The target is a DUF1488 domain-containing protein from Burkholderiaceae.

Target sequence: MSSHSLIWAAVPHNSDGVVFQVRVVHGLQRFYVSRRVLEHVFDLEPKATDARQLELFYTFLKRILARAGIKRSVAGSDTVALQATDFIVPGRSDSHSTQRSIPRTTI

Starting minibinder sequence: QRRLEELAGFYGFEYLDGGRPKYFYIPNTDDPDLLEFAVGELLSFVRRAHPDYRPEFRRLFRRFRRRLRRRGPQAALRAFRREFRRLMRRIRQ

Folding the sequences together gives this model.
């Protein structure tokens, strides 16, 4: 089931990220990666142009498609948004789940 | 840079949306059903940006589909790219 393929990609009207369509096992699914995710996960520069957002999207296309392929839509949802957390590497020991230093802060 | 097609094997389509250039990319494919779907999606985005040209987009899509059936994906896409570019120039004026 790793034969997901990109059908098309575009920057939406508001210039926030990339919307794209993927052929998945059971049909076609639309996905979205926001500008913020491109910045946070893939180091997109501030004020990047539409062309630059697409360039970065294509540079990391294999990784993006891999994560898109395992994320299922909610019933009735036309577009699945990929979040920064969808790109966390499995098995990576993030002992600083330090992010977590916030919520469980004893102090 | 115009090298995105080089890097990704994709065909880029430029159109104006609110006076700003937007880009839509379709990967190189020999699957006529996927190509027809992708071209239909492109024209949906462009029609939203230019609703007064809806009849022209319908005619463009009809010609594309006919060529797709008669001459295959590559010939249909080549003709569509020329006709799309011509229509965009007309809209831009």
């Amino acid at each position: 089931m790793s034969s997901h393929s990109l059908i098309w990609a575009a920057v939406p009207h508001n210039s926030d990220g990339v919307v794209f369509q993927v052929r998945v096992v059971h049909g076609l699914q639309r996905f979205y990666v926001s500008r913020r995710v491109l910045e946070h996960v893939f180091d997109l520069e501030p004020k990047a142009t539409d062309a630059r957002q697409l360039e970065l999207f294509y540079t990391f296309l294999k990784r993006i498609l891999a994560r898109a392929g395992i994320k299922r839509s909610v019933a009735g949802s036309d577009t699945v948004a990929l979040q920064a957390t969808d790109f966390i590497v499995p098995g990576r020991s993030d002992s600083h789940s330090t992010q977590r230093s916030i919520p469980r802060t004893t102090i | 840079q115009r090298r995105l097609e080089e890097l990704a094997g994709f065909y880029g389509f430029e159109y104006l949306d609110g006076g700003r250039p937007k880009y839509f990319y379709i990967p190189n494919t020999d699957d006529p059903d996927l190509l027809e779907f992708a071209v239909g999606e492109l024209l949906s985005f462009v029609r939203r940006a230019h609703p007064d040209y809806r009849p022209e987009f319908r005619r463009l899509f009809r010609r594309f589909r006919r060529r797709l059936r008669r001459r295959g994906p590559q010939a249909a896409l080549r003709a569509f790219r020329r006709e799309f570019r011509r229509l965009m120039r007309r809209i831009r004026q």

Every structure and binding outcome here comes from prediction, and none from measurement.

## Mutant 1

Does Ala38Phe/Glu41Ile make the starting design a weaker binder?

Result: Yes, it is predicted to be far weaker. In the binder's first helix, Ala38 and Glu41 lie against target Trp8, and Glu41 forms a salt bridge with target Arg30. The mutant has no reliable bound pose, perhaps because it crowds the tryptophan and removes the charge pair. The starting sequence remains the working design.

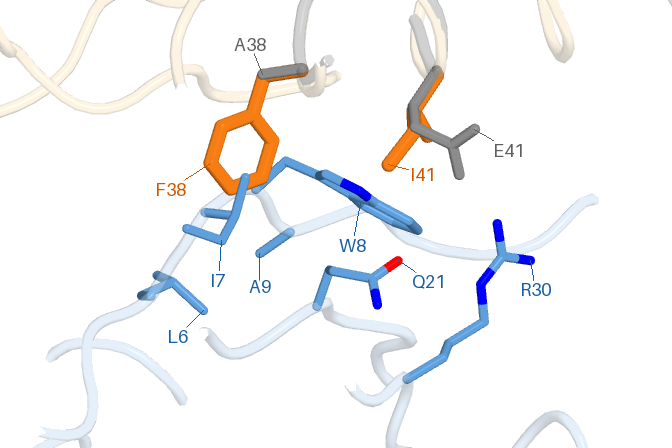
Ala38Phe/Glu41Ile overlaid on the earlier pose near target Trp8 and Arg30, with old side chains gray, new ones orange and target residues blue. Dashes in these pictures mark polar contacts in a single prediction; the description keeps to bonds found in a majority of the models.

## Mutant 2

For binding to the target, is Phe10Val/Ala38Ile an upgrade or a downgrade?

Result: A large predicted downgrade. Phe10, in the binder's first strand, normally meets target Leu6, Tyr58 and Leu61. Valine may cover this hydrophobic patch poorly, while isoleucine at 38 may be too bulky beside target Trp8. No dependable complex emerges to check either idea.

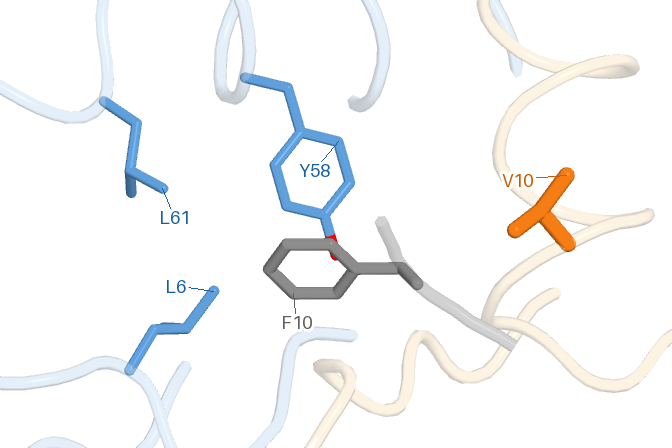
Phe10Val overlaid on the earlier pose, with target Leu6, Tyr58 and Leu61.

## Mutant 3

How does Phe10Asn/Lys22Glu/Phe45Glu look for binding?

Result: Poor; predicted binding deteriorates sharply, and the binder's placement becomes uncertain. Binder Lys22 hydrogen-bonds to target His13 and Ser15 and pairs with target Asp50, which glutamate could repel. The other replacements make hydrophobic contacts polar, including that of binder Phe45 with target Trp8 and Ala10.

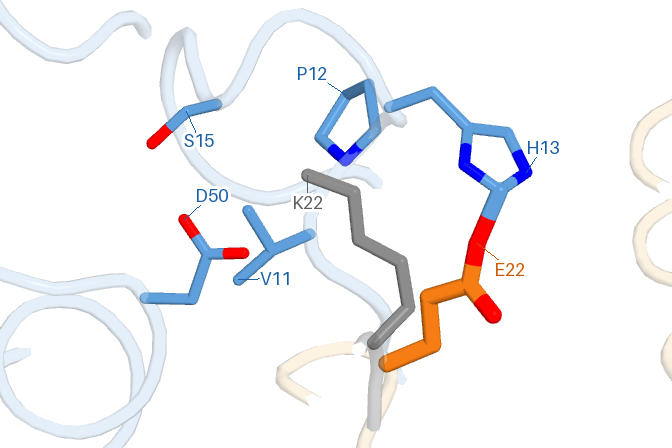
Lys22Glu beside target His13, Ser15 and Asp50.

## Mutant 4

Is it true that Asp17Tyr/Ala38Met would leave binding unaffected?

Result: No, binding is expected to drop steeply. Tyrosine replaces the binder carboxylate that hydrogen-bonds to target His13, and methionine needs much more room than alanine against target Trp8. Either could explain why no convincing pose is found.

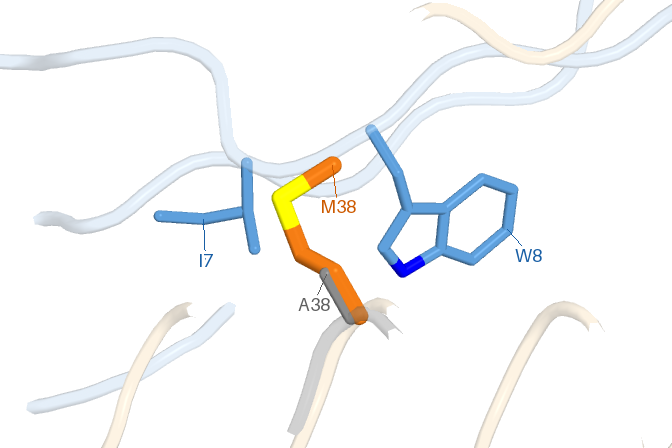
Ala38Met overlaid on the earlier pose, with target Ile7 and Trp8.

## Mutant 5

With Lys22Asp/Ile26Val/Leu34Tyr, is binding diminished?

Result: Yes, greatly diminished in the prediction, with no trustworthy pose. Aspartate at 22 again puts an acid where lysine pairs with target Asp50. Tyrosine may also fit poorly where binder Leu34 rests on target Ile7 and Arg23. Binder Ile26 only grazes target Ile7, so it has little direct contact to lose.

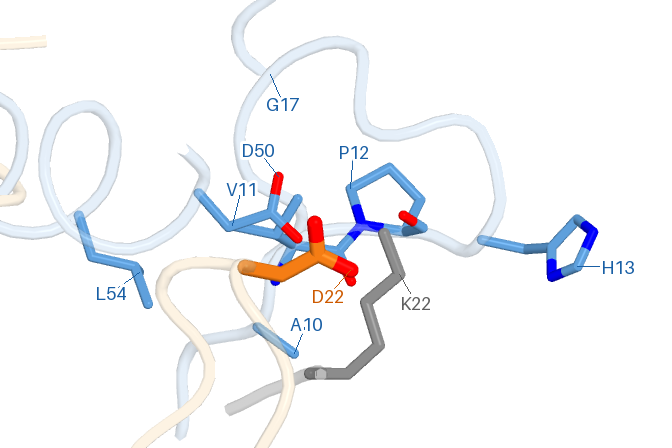
Lys22Asp overlaid on the earlier pose, near target His13 and Asp50.

## Mutant 6

With Lys22Arg/Phe37Ile, does binding get worse or better?

Result: Better, according to the prediction. In the binder's second strand, Arg22 keeps lysine's contacts with target His13 and Asp50, and trades the hydrogen bond to target Ser15 for one to the backbone of target Pro12. In the helix, Ile37 stays on target Leu28 but leaves target Trp8 and Gln21 for Ile7, which binder Ala38 now also meets.

Arginine's broad hydrogen-bonding head or the rearranged helix packing could account for the gain. Both replacements enter the working design.

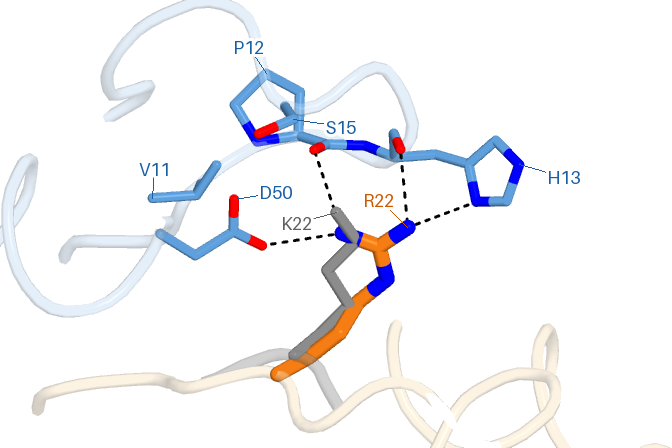
Lys22Arg among target Pro12, His13, Ser15 and Asp50.

## Mutant 7

Does Phe24Val/Phe45Tyr make the working design a weaker binder?

Result: Yes, much weaker as modelled. Both binder phenylalanines sit against target Trp8 and Ala10. Valine offers less surface there, and tyrosine adds a hydroxyl that may be costly to bury. The mutant cannot be placed with confidence, so its own contacts are unknown.

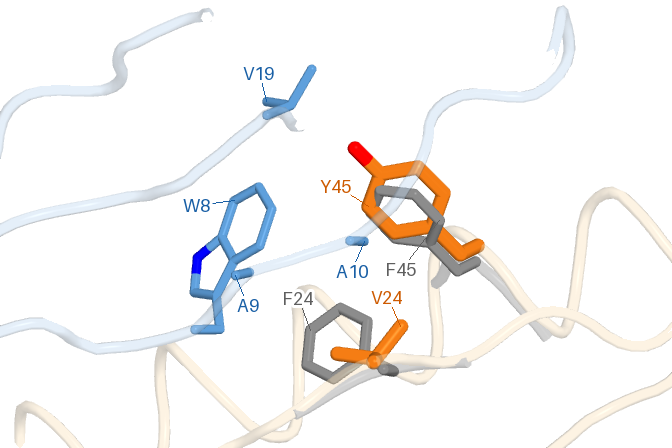
Phe24Val/Phe45Tyr near target Trp8 and Ala10.

## Mutant 8

Is Leu4Tyr/Phe24Arg/Leu34Ser an upgrade or a downgrade for binding?

Result: A severe computed downgrade, with no settled pose. In the working design, Leu4 contacts target Glu55 and Tyr58, Phe24 covers target Trp8 and Ala10, and Leu34 meets target Ile7 and Arg23. A charge at 24 and a small polar group at 34 probably serve this largely nonpolar packing badly.

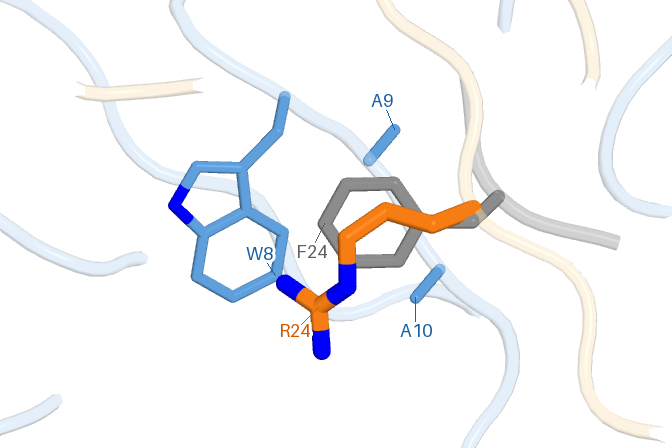
Phe24Arg beside target Trp8, Ala9 and Ala10.

## Mutant 9

How does binding look with Leu4Glu/Asp17Thr/Ala38Gln?

Result: Poor; modelled binding falls a long way. Binder position 4 lets go of target Glu55 and Tyr58, and position 17 of target His13. Binder Gln38 gains a hydrogen bond to the backbone of target Ile7 but loses target Trp8. Elsewhere, binder Arg22 loses its hold on target His13, and binder Leu34 on target Arg23. The new bond apparently cannot repay these losses.

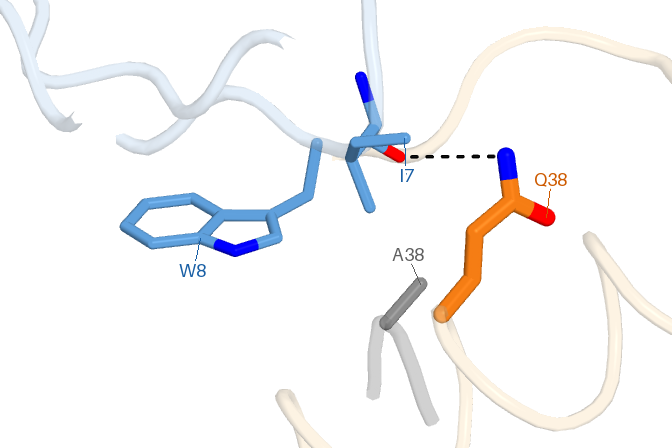
Ala38Gln beside target Ile7 and Trp8.

## Mutant 10

Would Gln1Pro/Phe24Val leave binding unaffected?

Result: No, predicted binding drops. Binder Val24 only brushes target Trp8, Ala9 and Ala10, whereas phenylalanine rests against Trp8 and Ala10. Proline at 1 gives up just a faint contact with target Glu55, so the missing ring is the likelier cause, although it is not tested alone.

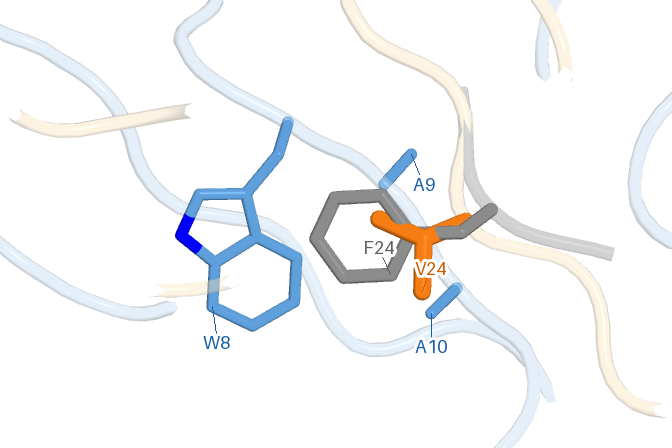
Phe24Val with target Trp8, Ala9 and Ala10.

## Mutant 11

In the Arg22Trp/Tyr23His/Pro27Tyr mutant, is binding diminished?

Result: Yes, predicted binding is heavily diminished. Binder Trp22 lies on target Ala10, Pro12 and His13 but lacks arginine's hydrogen bonds and salt bridge. Binder His23 exchanges packing against target Asp50 and Ala51 for a backbone bond with target Val11.

There are gains too: binder Tyr27 reaches target Tyr58 and bonds with the backbone of target Ile7, while binder Arg3 and Arg20 engage target Glu55 and His13, respectively. The contacts alone do not explain so large a fall.

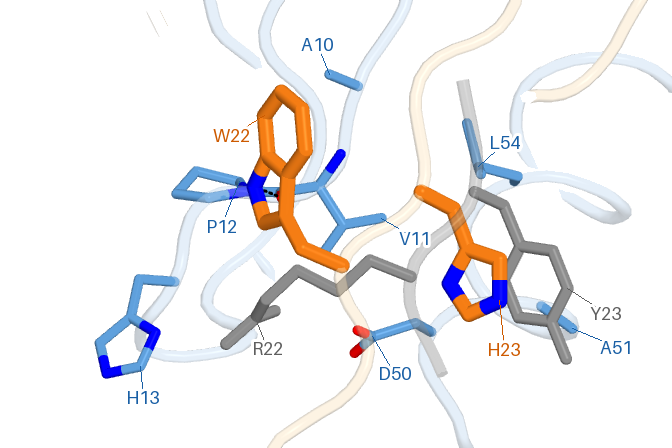
Arg22Trp/Tyr23His near target Val11, Pro12, His13 and Asp50.

## Mutant 12

Does Gln1Ile/Arg20Thr/Glu41Lys make binding worse or better?

Result: Far worse, by the prediction. Binder Lys41 still touches target Trp8, but now holds a positive charge near target Arg30, probably turning attraction into repulsion. Binder Thr20 loses the hydrogen bond to target Ser15, and Ile1 makes no lasting contact. The pose shifts, and binder Ala8 and Phe45 lose target Tyr58 and Trp8, respectively.

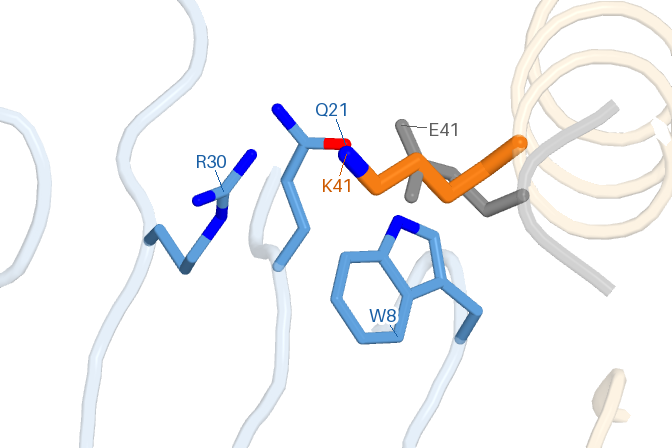
Glu41Lys with target Trp8, Gln21 and Arg30.

## Mutant 13

Does Arg20Lys/Pro21Leu/Asp31Ala weaken the binder?

Result: No, predicted binding is about the same. Binder Lys20 preserves the hydrogen bond to target Ser15 and adds a salt bridge with target Asp50. Leu21, like proline, only skims that aspartate, and Ala31 gives up a marginal contact with target Arg23. Little seems to be lost, but the replacements are not carried forward.

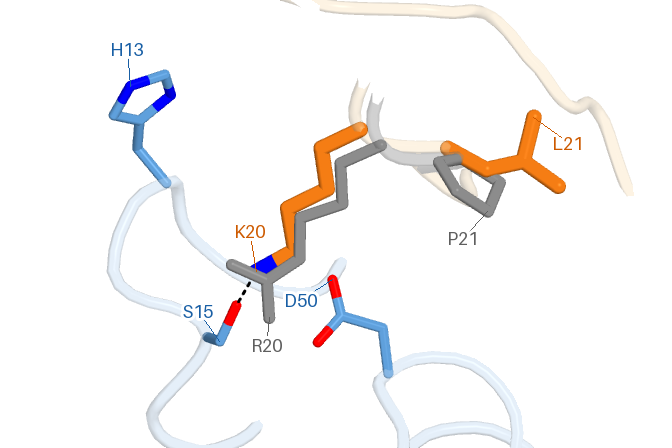
Arg20Lys/Pro21Leu near target His13, Ser15 and Asp50.

## Mutant 14

For binding, is Ala38Gly/Glu41Ser/Phe45Leu an upgrade or a downgrade?

Result: A predicted downgrade. Binder Gly38 scarcely reaches target Ile7 and Trp8, and Leu45 has no stable target contact. Binder Ser41 hydrogen-bonds to target Trp8 but cannot form the salt bridge with target Arg30. Binder Arg22 also loses target Asp50, and binder Phe24 loses target Ala10. Shrinking this helix face seems to loosen the neighbouring strand's contacts too.

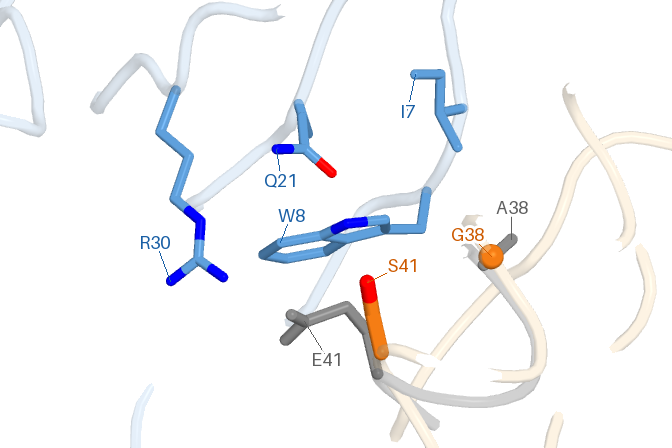
Ala38Gly/Glu41Ser near target Ile7, Trp8 and Arg30.

## Mutant 15

How does Asp17Pro/Arg20Ile look for binding?

Result: Poor; computed binding deteriorates. These nonpolar side chains forfeit the hydrogen bonds from binder Asp17 to target His13 and from binder Arg20 to target Ser15. Binder Leu4 picks up target Ala51, and binder Tyr23 gains a backbone bond with target Val11, but that appears too little to compensate.

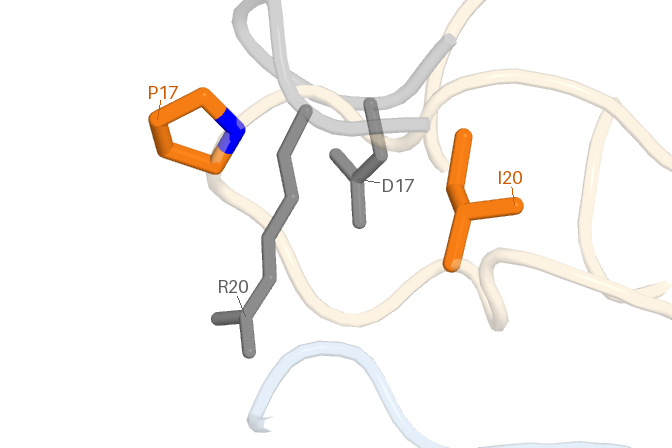
Asp17Pro/Arg20Ile with the old binder overlaid on the new pose and no target residue near enough to draw.

## Mutant 16

Is it true that Arg22Gln/Tyr25Met would leave binding unaffected?

Result: Yes, essentially unaffected in the prediction. Binder Met25 keeps the backbone bond with target Ala9 and the packing against target Leu54. Binder Gln22 stays on target His13 without arginine's polar bonds, and binder Ala8 loses target Tyr58. New contacts from binder Asp17 and Arg20 to target His13 may make up the difference, suggesting that the salt bridge at 22 is dispensable. The working design stays as it is.

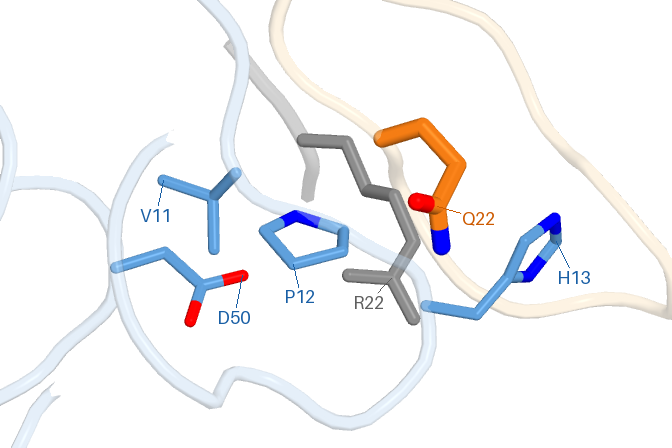
Arg22Gln beside target Pro12, His13 and Asp50.

## Mutant 17

With Arg22Leu/Glu41Tyr, is binding diminished?

Result: Yes, it is expected to be greatly diminished. Binder Leu22 hardly reaches target His13 and Asp50. Binder Tyr41 keeps target Trp8 and hydrogen-bonds to target Gln21, but the pairing with target Arg30 is gone, as is binder Ala8's contact with target Tyr58. Losing polar anchors on both strand and helix plausibly explains the fall.

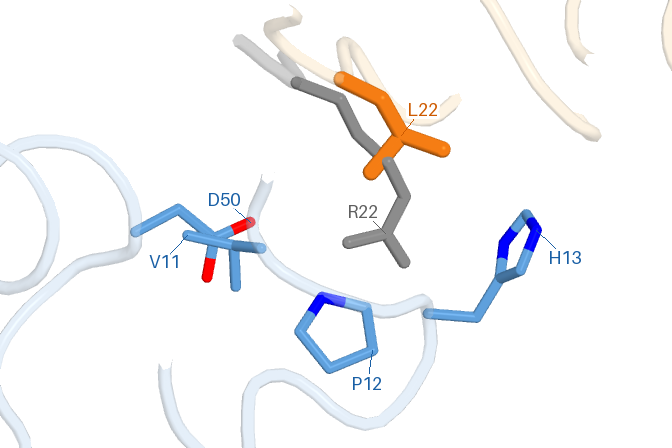
Arg22Leu near target Pro12, His13 and Asp50.

## Mutant 18

With Leu7Tyr/Tyr25Val/Phe45Gln, does binding get worse or better?

Result: Better, as modelled. Binder Leu7 has no consistent target contact, whereas Tyr7 reaches from its loop to lie against target Tyr58 and Thr59 and hydrogen-bond to the latter's backbone. Binder Val25, a residue well suited to strands, keeps the contacts with target Ala9 and Leu54 and adds target Tyr58, which binder Ala8 leaves. Binder Gln45 only grazes target Trp8 and Ala10.

The added grip on the target helix may outweigh that lost packing, though no replacement can be credited alone. All three join the working design.

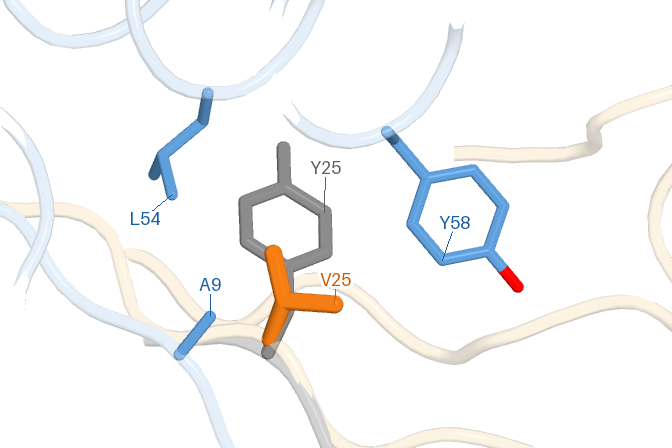
Tyr25Val with target Ala9, Leu54 and Tyr58.

## The final design

Mutant 18 is the best design overall. It carries Leu7Tyr/Lys22Arg/Tyr25Val/Phe37Ile/Phe45Gln and is predicted to bind far better than the start, with a confidently modelled interface.

Final sequence: QRRLEEYAGFYGFEYLDGGRPRYFVIPNTDDPDLLEIAVGELLSQVRRAHPDYRPEFRRLFRRFRRRLRRRGPQAALRAFRREFRRLMRRIRQ

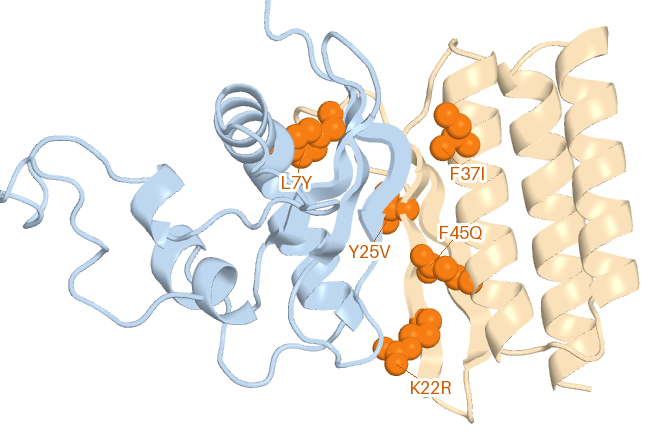
The final complex, with the target pale blue, the binder pale orange and side chains that differ from the start as orange spheres.

## What the target wants

Because the replacements come in groups, preferences at single positions are inferences. The predictions favor a binder strand that pairs with the backbone of target Ala9 through position 25, where valine, methionine and tyrosine all fit. Around target Ile7, Trp8 and Ala10, they favor nonpolar cover from the binder: phenylalanine at 24, leucine at 34, isoleucine at 37 and a small alanine at 38. The ring at 45 can be spared in the final setting. Binder Tyr7, Phe10 and Val25 gather around target Tyr58.

The favored polar partners are binder Glu41 for target Arg30, and binder Arg22 with a basic residue at 20 for target His13, Ser15 and Asp50. The predictions argue against acidic or hydrophobic residues at binder position 22, anything larger or smaller than alanine at 38, and giving up Phe10, Asp17, Phe24, Leu34 or Glu41.